The target was a DUF2442 domain-containing protein from Thiodictyon, and the sequence used may represent a single domain. The site spanned several strands and their neighbouring loops, with helical residues at its edge.

Target sequence: MTGSVKGKAVHFDDRFLHVELEDGRIISTPMLWYTDLQSATMRELKNCVFICHGTGIEWPDLDYHLSIESMLAFHSERQAA

Starting antibody Fv: VH: QVQLKQSDAELVKPGASVKISCKASGYTYDWDRDHWVKQKPEQGLDWIGYILPETGIIKYNEKFKDKVTLTADKSSSTASMHLNSLTSEDSAVYFCKRDEAHDEYWGQGTTLTVSS VL: DILMTQSHKFMSTSVGDRVSITCKASQDLGNLLAWYQQKPGRSPKVLIYSAFTRNTGVPDRFTGSGSGTDFTLTISNVQSEDLTDYFCQQLFNTPRTFGVGTKLELK

This is the structural model for those sequences.
Amino acid sequence: MTGSVKGKAVHFDDRFLHVELEDGRIISTPMLWYTDLQSATMRELKNCVFICHGTGIEWPDLDYHLSIESMLAFHSERQAA
Amino acid sequence: QVQLKQSDAELVKPGASVKISCKASGYTYDWDRDHWVKQKPEQGLDWIGYILPETGIIKYNEKFKDKVTLTADKSSSTASMHLNSLTSEDSAVYFCKRDEAHDEYWGQGTTLTVSS
Amino acid sequence: DILMTQSHKFMSTSVGDRVSITCKASQDLGNLLAWYQQKPGRSPKVLIYSAFTRNTGVPDRFTGSGSGTDFTLTISNVQSEDLTDYFCQQLFNTPRTFGVGTKLELK
């Protein structure tokens, strides 16, 4: 990867987190991967902003931060829970 | 080409209050947030907090929450930091940093000197 | 608060050398770390974000590596203008803490 993966928009539903990238791709990962997000209200979930030059997402009400690149990585430890 | 202009250096007495401003000039698309950072001479950087002007959300570093109040005025593209009850420990250079369109821009810094 | 440790406050080098500046976090950051350069009397300038991504206009002699808790900024072919201060900052949570800095000096 010659540069970082930069987000343009965040969408979600009760099953998936969707991140639209500046290059036109959409990354979708199960919401179940993100235990810190699962107890949040819809208002708290909608209140998210990009950080780190568009390569991360912050939910300020939850003090939760996610690297967009981490959505591309798959680790058995993340799923064991 | 965003440029951030901070207010001029301040020399103040202990116990006073001061307001440091940070105004963008040039064309801006997406003012995501404005951060404030403290630096004492020849020392590291302390993150003070940020404000998101669109929603009004503010996050403070706990060590500054009773010292600092952050505000933003979207119509003038200006963020401000109010420091109260000044002591010599507040003498420092204060920087604003603005996140816009996945870029970051820094103000030139504002030197605050608290001297009796 | 996440503690960011830069173990060397000062490092000596020569023009043309390769030098590595380290930063260790007290907890896993993933790649949510940035490196800054600061010249005397100036504001900080971001060199690297997301641990390894060079900001626009930053020379390719600056590289970032590492993830999790151990991060490195490497400067190959050091130039005289590189003899200044370097800070890491974590972007994993608030407060967004900085390392204390490493000053790169002429040997």
């Amino acid at each position: 990867m010659t540069g970082s993966v930069k987000g343009k928009a965040v969408h979600f539903d009760d099953r998936f987190l969707h991140v639209e990238l500046e290059d036109g791709r959409i990354i979708s990962t199960p919401m179940l991967w993100y235990t810190d997000l699962q107890s949040a209200t819809m208002r708290e979930l909608k209140n998210c902003v990009f950080i780190c030059h568009g390569t991360g997402i912050e939910w300020p009400d939850l003090d939760y931060h996610l690297s967009i690149e981490s959505m591309l990585a798959f680790h058995s430890e993340r799923q064991a829970a | 080409q965003v440029q951030l202009k901070q207010s001029d250096a301040e020399l103040v007495k202990p116990g006073a209050s001061v307001k440091i401003s940070c105004k963008a000039s040039g064309y801006t698309y997406d003012w995501d947030r404005d951060h404030w950072v403290k630096q004492k001479p020849e020392q590291g950087l302390d993150w003070i907090g940020y404000i998101l002007p669109e929603t009004g959300i503010i996050k403070y570093n706990e060590k500054f929450k009773d010292k600092v109040t952050l505000t933003a005025d979207k119509s003038s593209s200006t963020a401000s930091m109010h420091l109260n009850s000044l002591t010599s420990e507040d003498s420092a250079v204060y920087f604003c940093k603005r996140d816009e369109a996945h870029d970051e821009y820094w103000g030139q810094g504002t030197t605050l000197t608290v001297s009796s | 608060d996440i503690l960011m440790t830069q173990s060397h406050k000062f490092m000596s080098t020569s023009v043309g050398d390769r030098v590595s500046i380290t930063c260790k976090a007290s907890q896993d950051l993933g790649n949510l770390l940035a490196w800054y350069q600061q010249k005397p009397g100036r504001s900080p300038k971001v060199l690297i974000y997301s641990a390894f991504t060079r900001n626009t206009g930053v020379p390719d002699r600056f590289t970032g590596s590492g993830s999790g808790t151990d991060f490195t900024l490497t400067i190959s072919n050091v130039q005289s203008e590189d003899l200044t201060d370097y800070f890491c900052q974590q972007l994993f949570n608030t407060p967004r803490t900085f390392g204390v800095g490493t000053k790169l000096e002429l040997k």

Binder residues are marked HC (heavy chain) or LC (light chain) and numbered sequentially along each chain; unmarked residues belong to the target. All structures, and all gains, losses and ties described here, were computed rather than measured. Each mutant was compared with the baseline, the best design up to that point.

## Mutant 1

With HC Y50E and HC I57L, the modelled interaction got weaker. In CDR-H2, HC Y50 had lain against E58 and hydrogen-bonded to it, whereas glutamate put one negative charge beside another. HC L57 still touched P60, so repulsion seemed the likelier cause, although LC T94 also lost its hydrogen bond to D63.

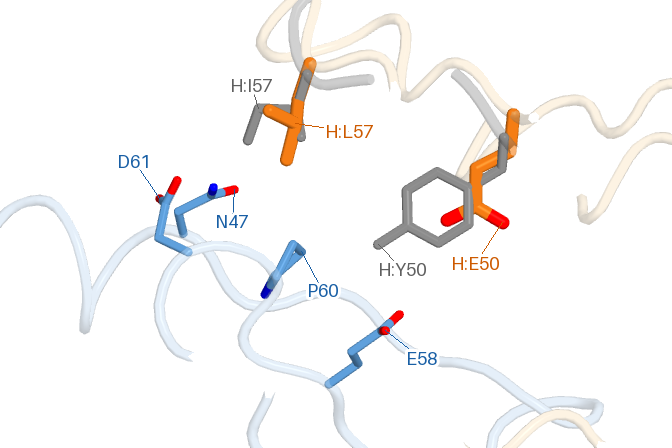
HC Y50E and HC I57L near E58 and P60, with old side chains gray, new ones orange and target residues blue. These views use one predicted model apiece and draw its polar contacts as dashes; the text goes by what most predictions agree on, which may be fewer bonds.

## Mutant 2

LC Y49Q with LC R96W ranked far lower, and no reliable binding mode emerged. The framework residue LC Y49 had hydrogen-bonded to K6 and rested against K6, C52, H53 and T55, a broad surface for glutamine to cover. In CDR-L3, tryptophan could not reproduce the salt bridge from LC R96 to E58. Either loss may have been responsible.

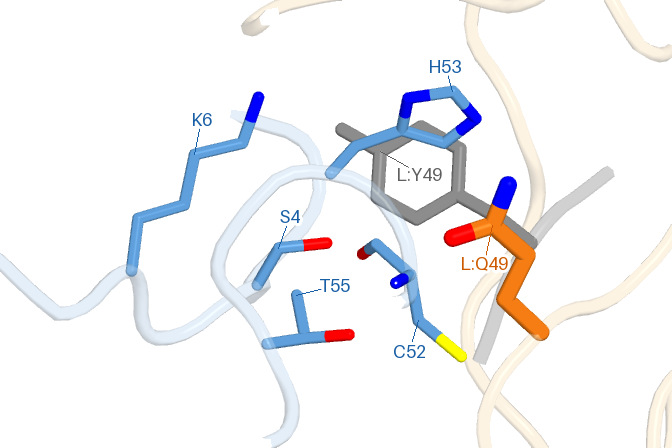
LC Y49Q with K6, C52, H53 and T55.

## Mutant 3

HC E104Y and LC R96N were together predicted to be very harmful, leaving the binder's placement uncertain. HC E104 in CDR-H3 had hydrogen-bonded to H53, an arrangement that bulkier tyrosine might not preserve. Asparagine lacked both the reach and the charge with which LC R96 had engaged E58.

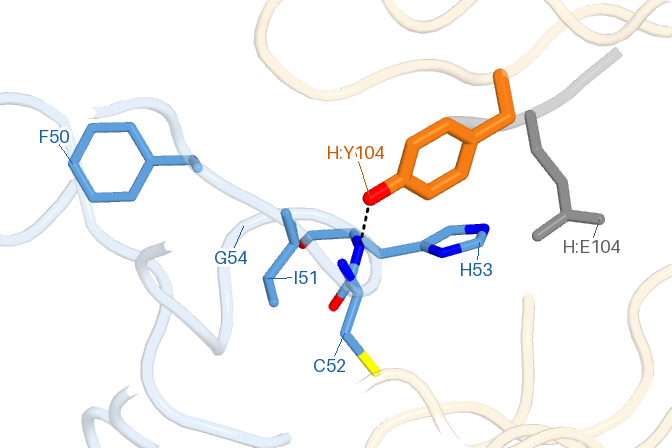
HC E104Y near H53 and G54.

## Mutant 4

Combining HC R33Y with LC L32K was expected to hurt badly, and the complex could not be modelled with confidence. HC R33 in CDR-H1 had touched V49, hydrogen-bonded to the F50 backbone and formed a salt bridge with E58. LC L32 in CDR-L1 had sat against C52 and S67. The pair thus removed one paired charge and introduced another where leucine had provided nonpolar contact.

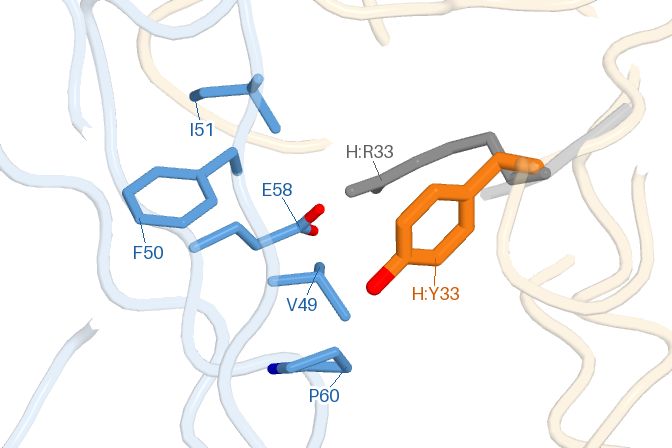
HC R33Y, overlaid on the earlier design's pose, near V49, F50 and E58.

## Mutant 5

The modelled interaction became much weaker with HC H102M and LC Y49N, and no dependable structure was obtained. HC H102 in CDR-H3 had nestled among E22, H53 and G54, hydrogen-bonding to E22 and the G7 backbone. Methionine could not replace those side-chain bonds, and asparagine was much smaller than LC Y49. Both swaps took a ring away from the H53 region.

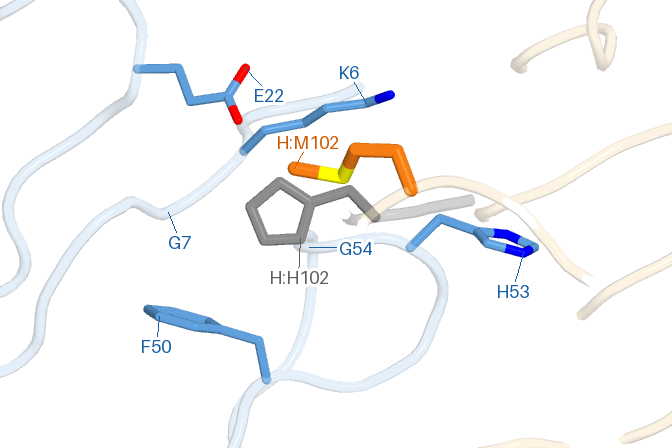
HC H102M among G7, E22, H53 and G54.

## Mutant 6

LC Y49H paired with LC L91R ranked far below the baseline, again without a trustworthy binding mode. Histidine kept a ring at LC 49 but had less reach than tyrosine. Arginine brought length and charge where LC L91 in CDR-L3 had contacted C52. Every replacement of LC Y49 had fared badly, though always alongside a second swap.

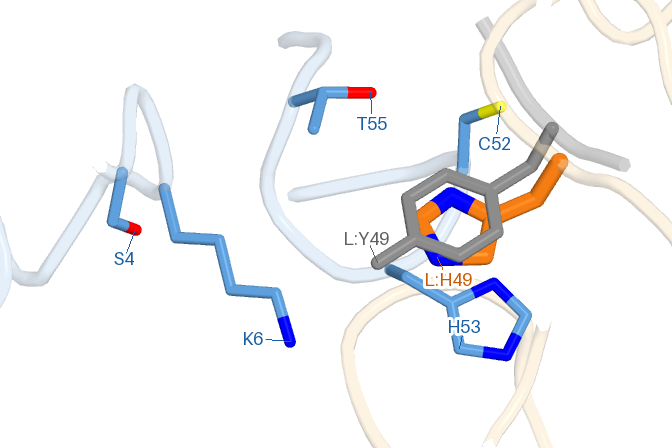
LC Y49H beside K6, C52, H53 and T55.

## Mutant 7

HC D99E and LC F92H were predicted to be helpful. HC D99 in CDR-H3 had made no consistent contact, while the longer glutamate just reached F50, I51 and C52. LC 92 in CDR-L3 kept its backbone hydrogen bond to H65, and LC L32 gained contact with I51. These modest changes did not clearly explain the gain. Both swaps entered the baseline.

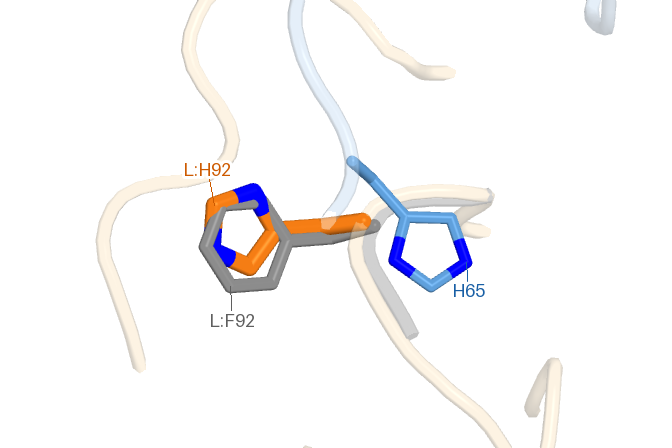
LC F92H next to H65.

## Mutant 8

HC A101Q with LC L32Q was expected to hurt substantially. HC A101 in CDR-H3 had shared a backbone-to-backbone hydrogen bond with G54, but glutamine held no stable contact, perhaps because its bulk displaced the loop. LC L32 had fitted against I51, H65 and S67, whereas LC Q32 only grazed the surface. As with the earlier lysine, a polar side chain may have suited this patch poorly.

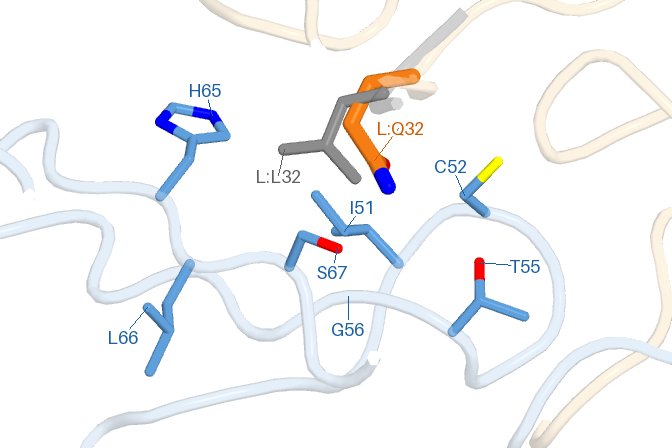
LC L32Q near I51, C52, H65 and S67.

## Mutant 9

HC W31V and HC L52F made the modelled interaction stronger. Neither residue at HC 31, in CDR-H1, consistently touched the target. In CDR-H2, HC L52 had contacted V49, and phenylalanine covered both V49 and P60, plausibly a better match for that nonpolar patch. HC K59 also gained a salt bridge with D63, while a few contacts elsewhere lapsed. Both swaps were carried forward.

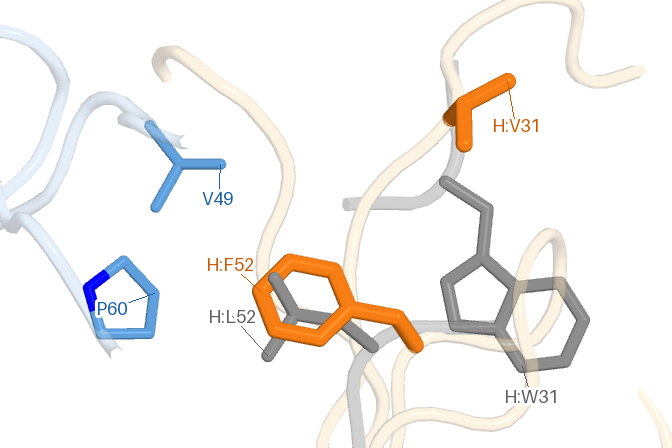
HC L52F and HC W31V, shown with V49 and P60.

## Mutant 10

The mutant carrying LC N31F and LC S50E ranked lower. Phenylalanine in CDR-L1 exchanged a hydrogen bond to S67 for contact with E69. Glutamate in CDR-L2 kept the serine's hydrogen bond to T55 and added one to S67, but also pressed against S4 and E69. Crowding acidic E69 with a greasy ring and another acid may have outweighed the added contacts.

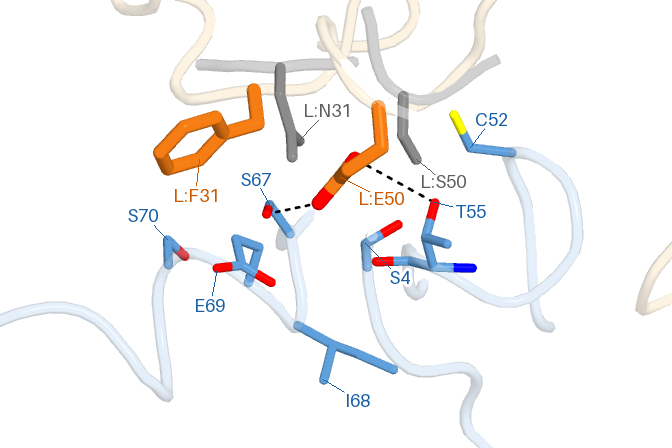
LC S50E and LC N31F around T55, S67 and E69.

## Mutant 11

HC R33Y with LC H92M was predicted to be harmless but no improvement, so the baseline stood. Tyrosine kept contact with V49 and replaced the E58 salt bridge with a hydrogen bond, losing the bond to the F50 backbone. LC M92 retained the backbone bond to H65. This tolerance of HC R33Y pointed toward LC L32K as the problem in mutant 4, although the baseline had since changed.

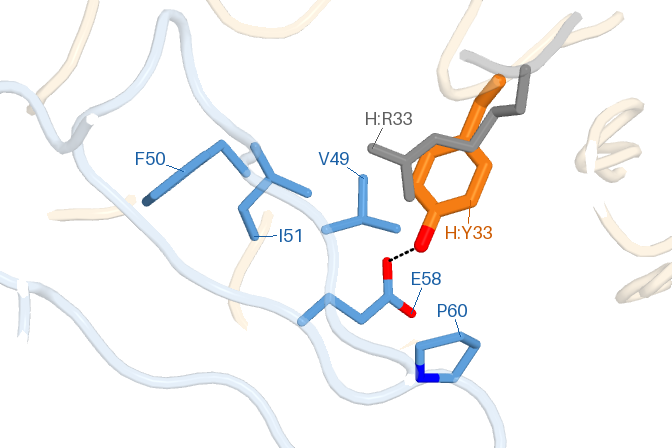
HC R33Y beside V49, F50 and E58.

## Mutant 12

HC K59E and LC T94V left the modelled interaction far weaker. HC K59 in CDR-H2 had bonded to the P60 backbone and formed a salt bridge with D63, but glutamate merely brushed P60. Valine in CDR-L3 kept the backbone bond to D63 and lost the one made by threonine's hydroxyl. Depriving D63 of two side-chain partners probably contributed.

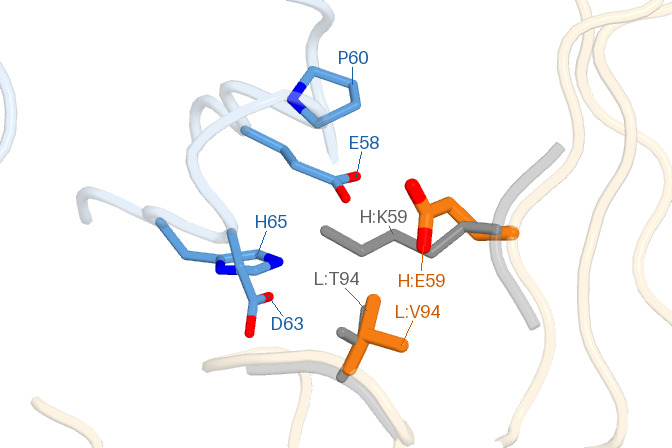
LC T94V and HC K59E near P60 and D63.

## Mutant 13

Together, LC N31K and LC L91D were predicted to be harmful. Lysine traded the S67 hydrogen bond for a salt bridge with E69. Aspartate kept contact with C52, added I51 and gained a backbone bond to H65, while LC S50 lost its bond to T55. The cost of placing a charge against nonpolar I51 and C52 may have exceeded these gains.

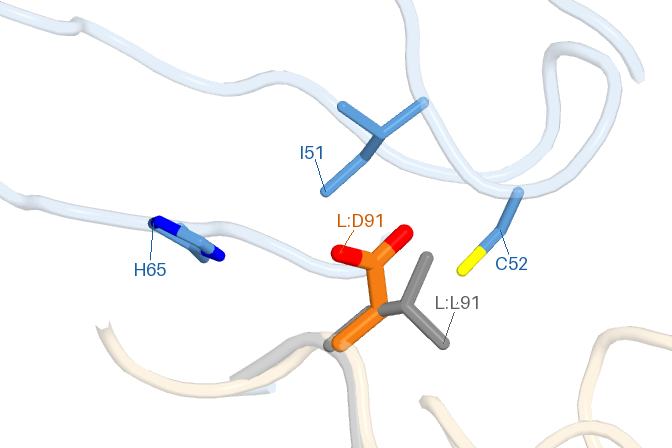
LC L91D with I51, C52 and H65.

## Mutant 14

HC H102Y with LC T94D ranked higher and became the baseline. Tyrosine preserved the hydrogen bonds to the G7 backbone and H53 and lay against K6, E22 and G54, where histidine had lain against E22, H53 and G54. LC D94 lost both bonds to D63 and sat near the like charges of E58 and D63. Elsewhere, LC L91 gained a backbone bond to H65, while HC Y50 lost contact with E58. The larger ring was the more plausible benefit, but neither swap was tested alone.

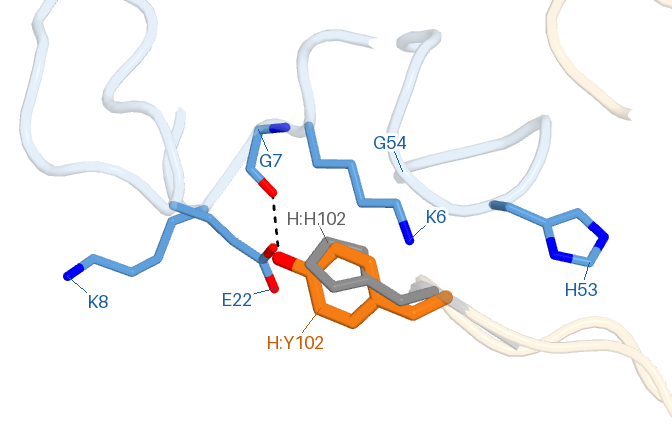
HC H102Y among K6, G7, E22, H53 and G54.

## Mutant 15

LC L91F and LC N93S were expected to hurt, and were not kept. Phenylalanine still met C52 but lacked the backbone bond to H65, and both LC L32 and LC Y49 lost contact with C52, suggesting that the ring crowded its neighbours. LC 93, also in CDR-L3, made only glancing contact with H65 before and after.

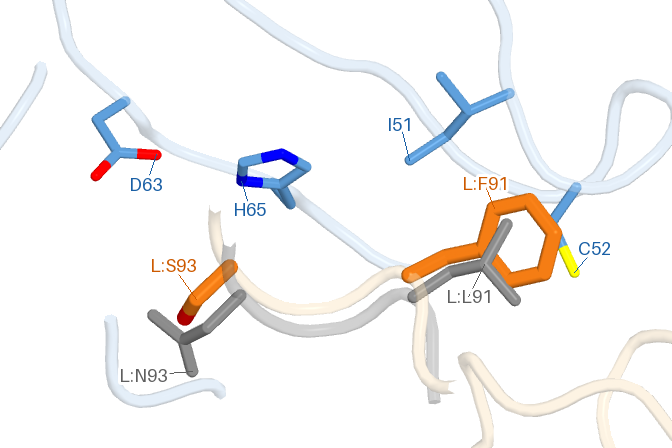
LC L91F and LC N93S near C52 and H65.

## Final design and target preferences

Mutant 14 was the best design, ranking far above the start with a confidently predicted interface. It carried HC W31V, HC L52F, HC D99E, HC H102Y, LC F92H and LC T94D.

Final sequence: VH: QVQLKQSDAELVKPGASVKISCKASGYTYDVDRDHWVKQKPEQGLDWIGYIFPETGIIKYNEKFKDKVTLTADKSSSTASMHLNSLTSEDSAVYFCKREEAYDEYWGQGTTLTVSS VL: DILMTQSHKFMSTSVGDRVSITCKASQDLGNLLAWYQQKPGRSPKVLIYSAFTRNTGVPDRFTGSGSGTDFTLTISNVQSEDLTDYFCQQLHNDPRTFGVGTKLELK

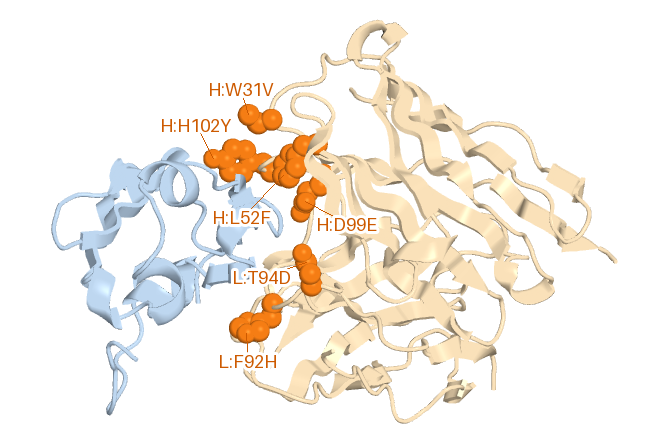
The final complex, with the target pale blue, the binder pale orange and side chains differing from the start as orange spheres.

Because all swaps came in pairs, preferences at single positions remained inferences. Around K6 and the C52–T55 stretch, the predictions favored tyrosines at LC 49 and HC 102, a small residue at HC 101 and glutamate at HC 104 to bond with H53. They favored leucines at LC 32 and LC 91 against C52, and phenylalanine at HC 52 over V49 and P60. Acidic E58 and D63 were best met by LC R96, HC K59 and HC R33, though tyrosine was tolerated at the last. Small polar residues at LC 31 and LC 50 suited T55, S67 and E69, while LC 92 bonded through its backbone and accepted varied side chains.

The predictions disfavored shrinking LC Y49, putting polar or bulkier residues in place of the two leucines, and replacing partners of E58 and D63 with acids. LC D94 was the exception, and may have been a liability carried along by its companion swap.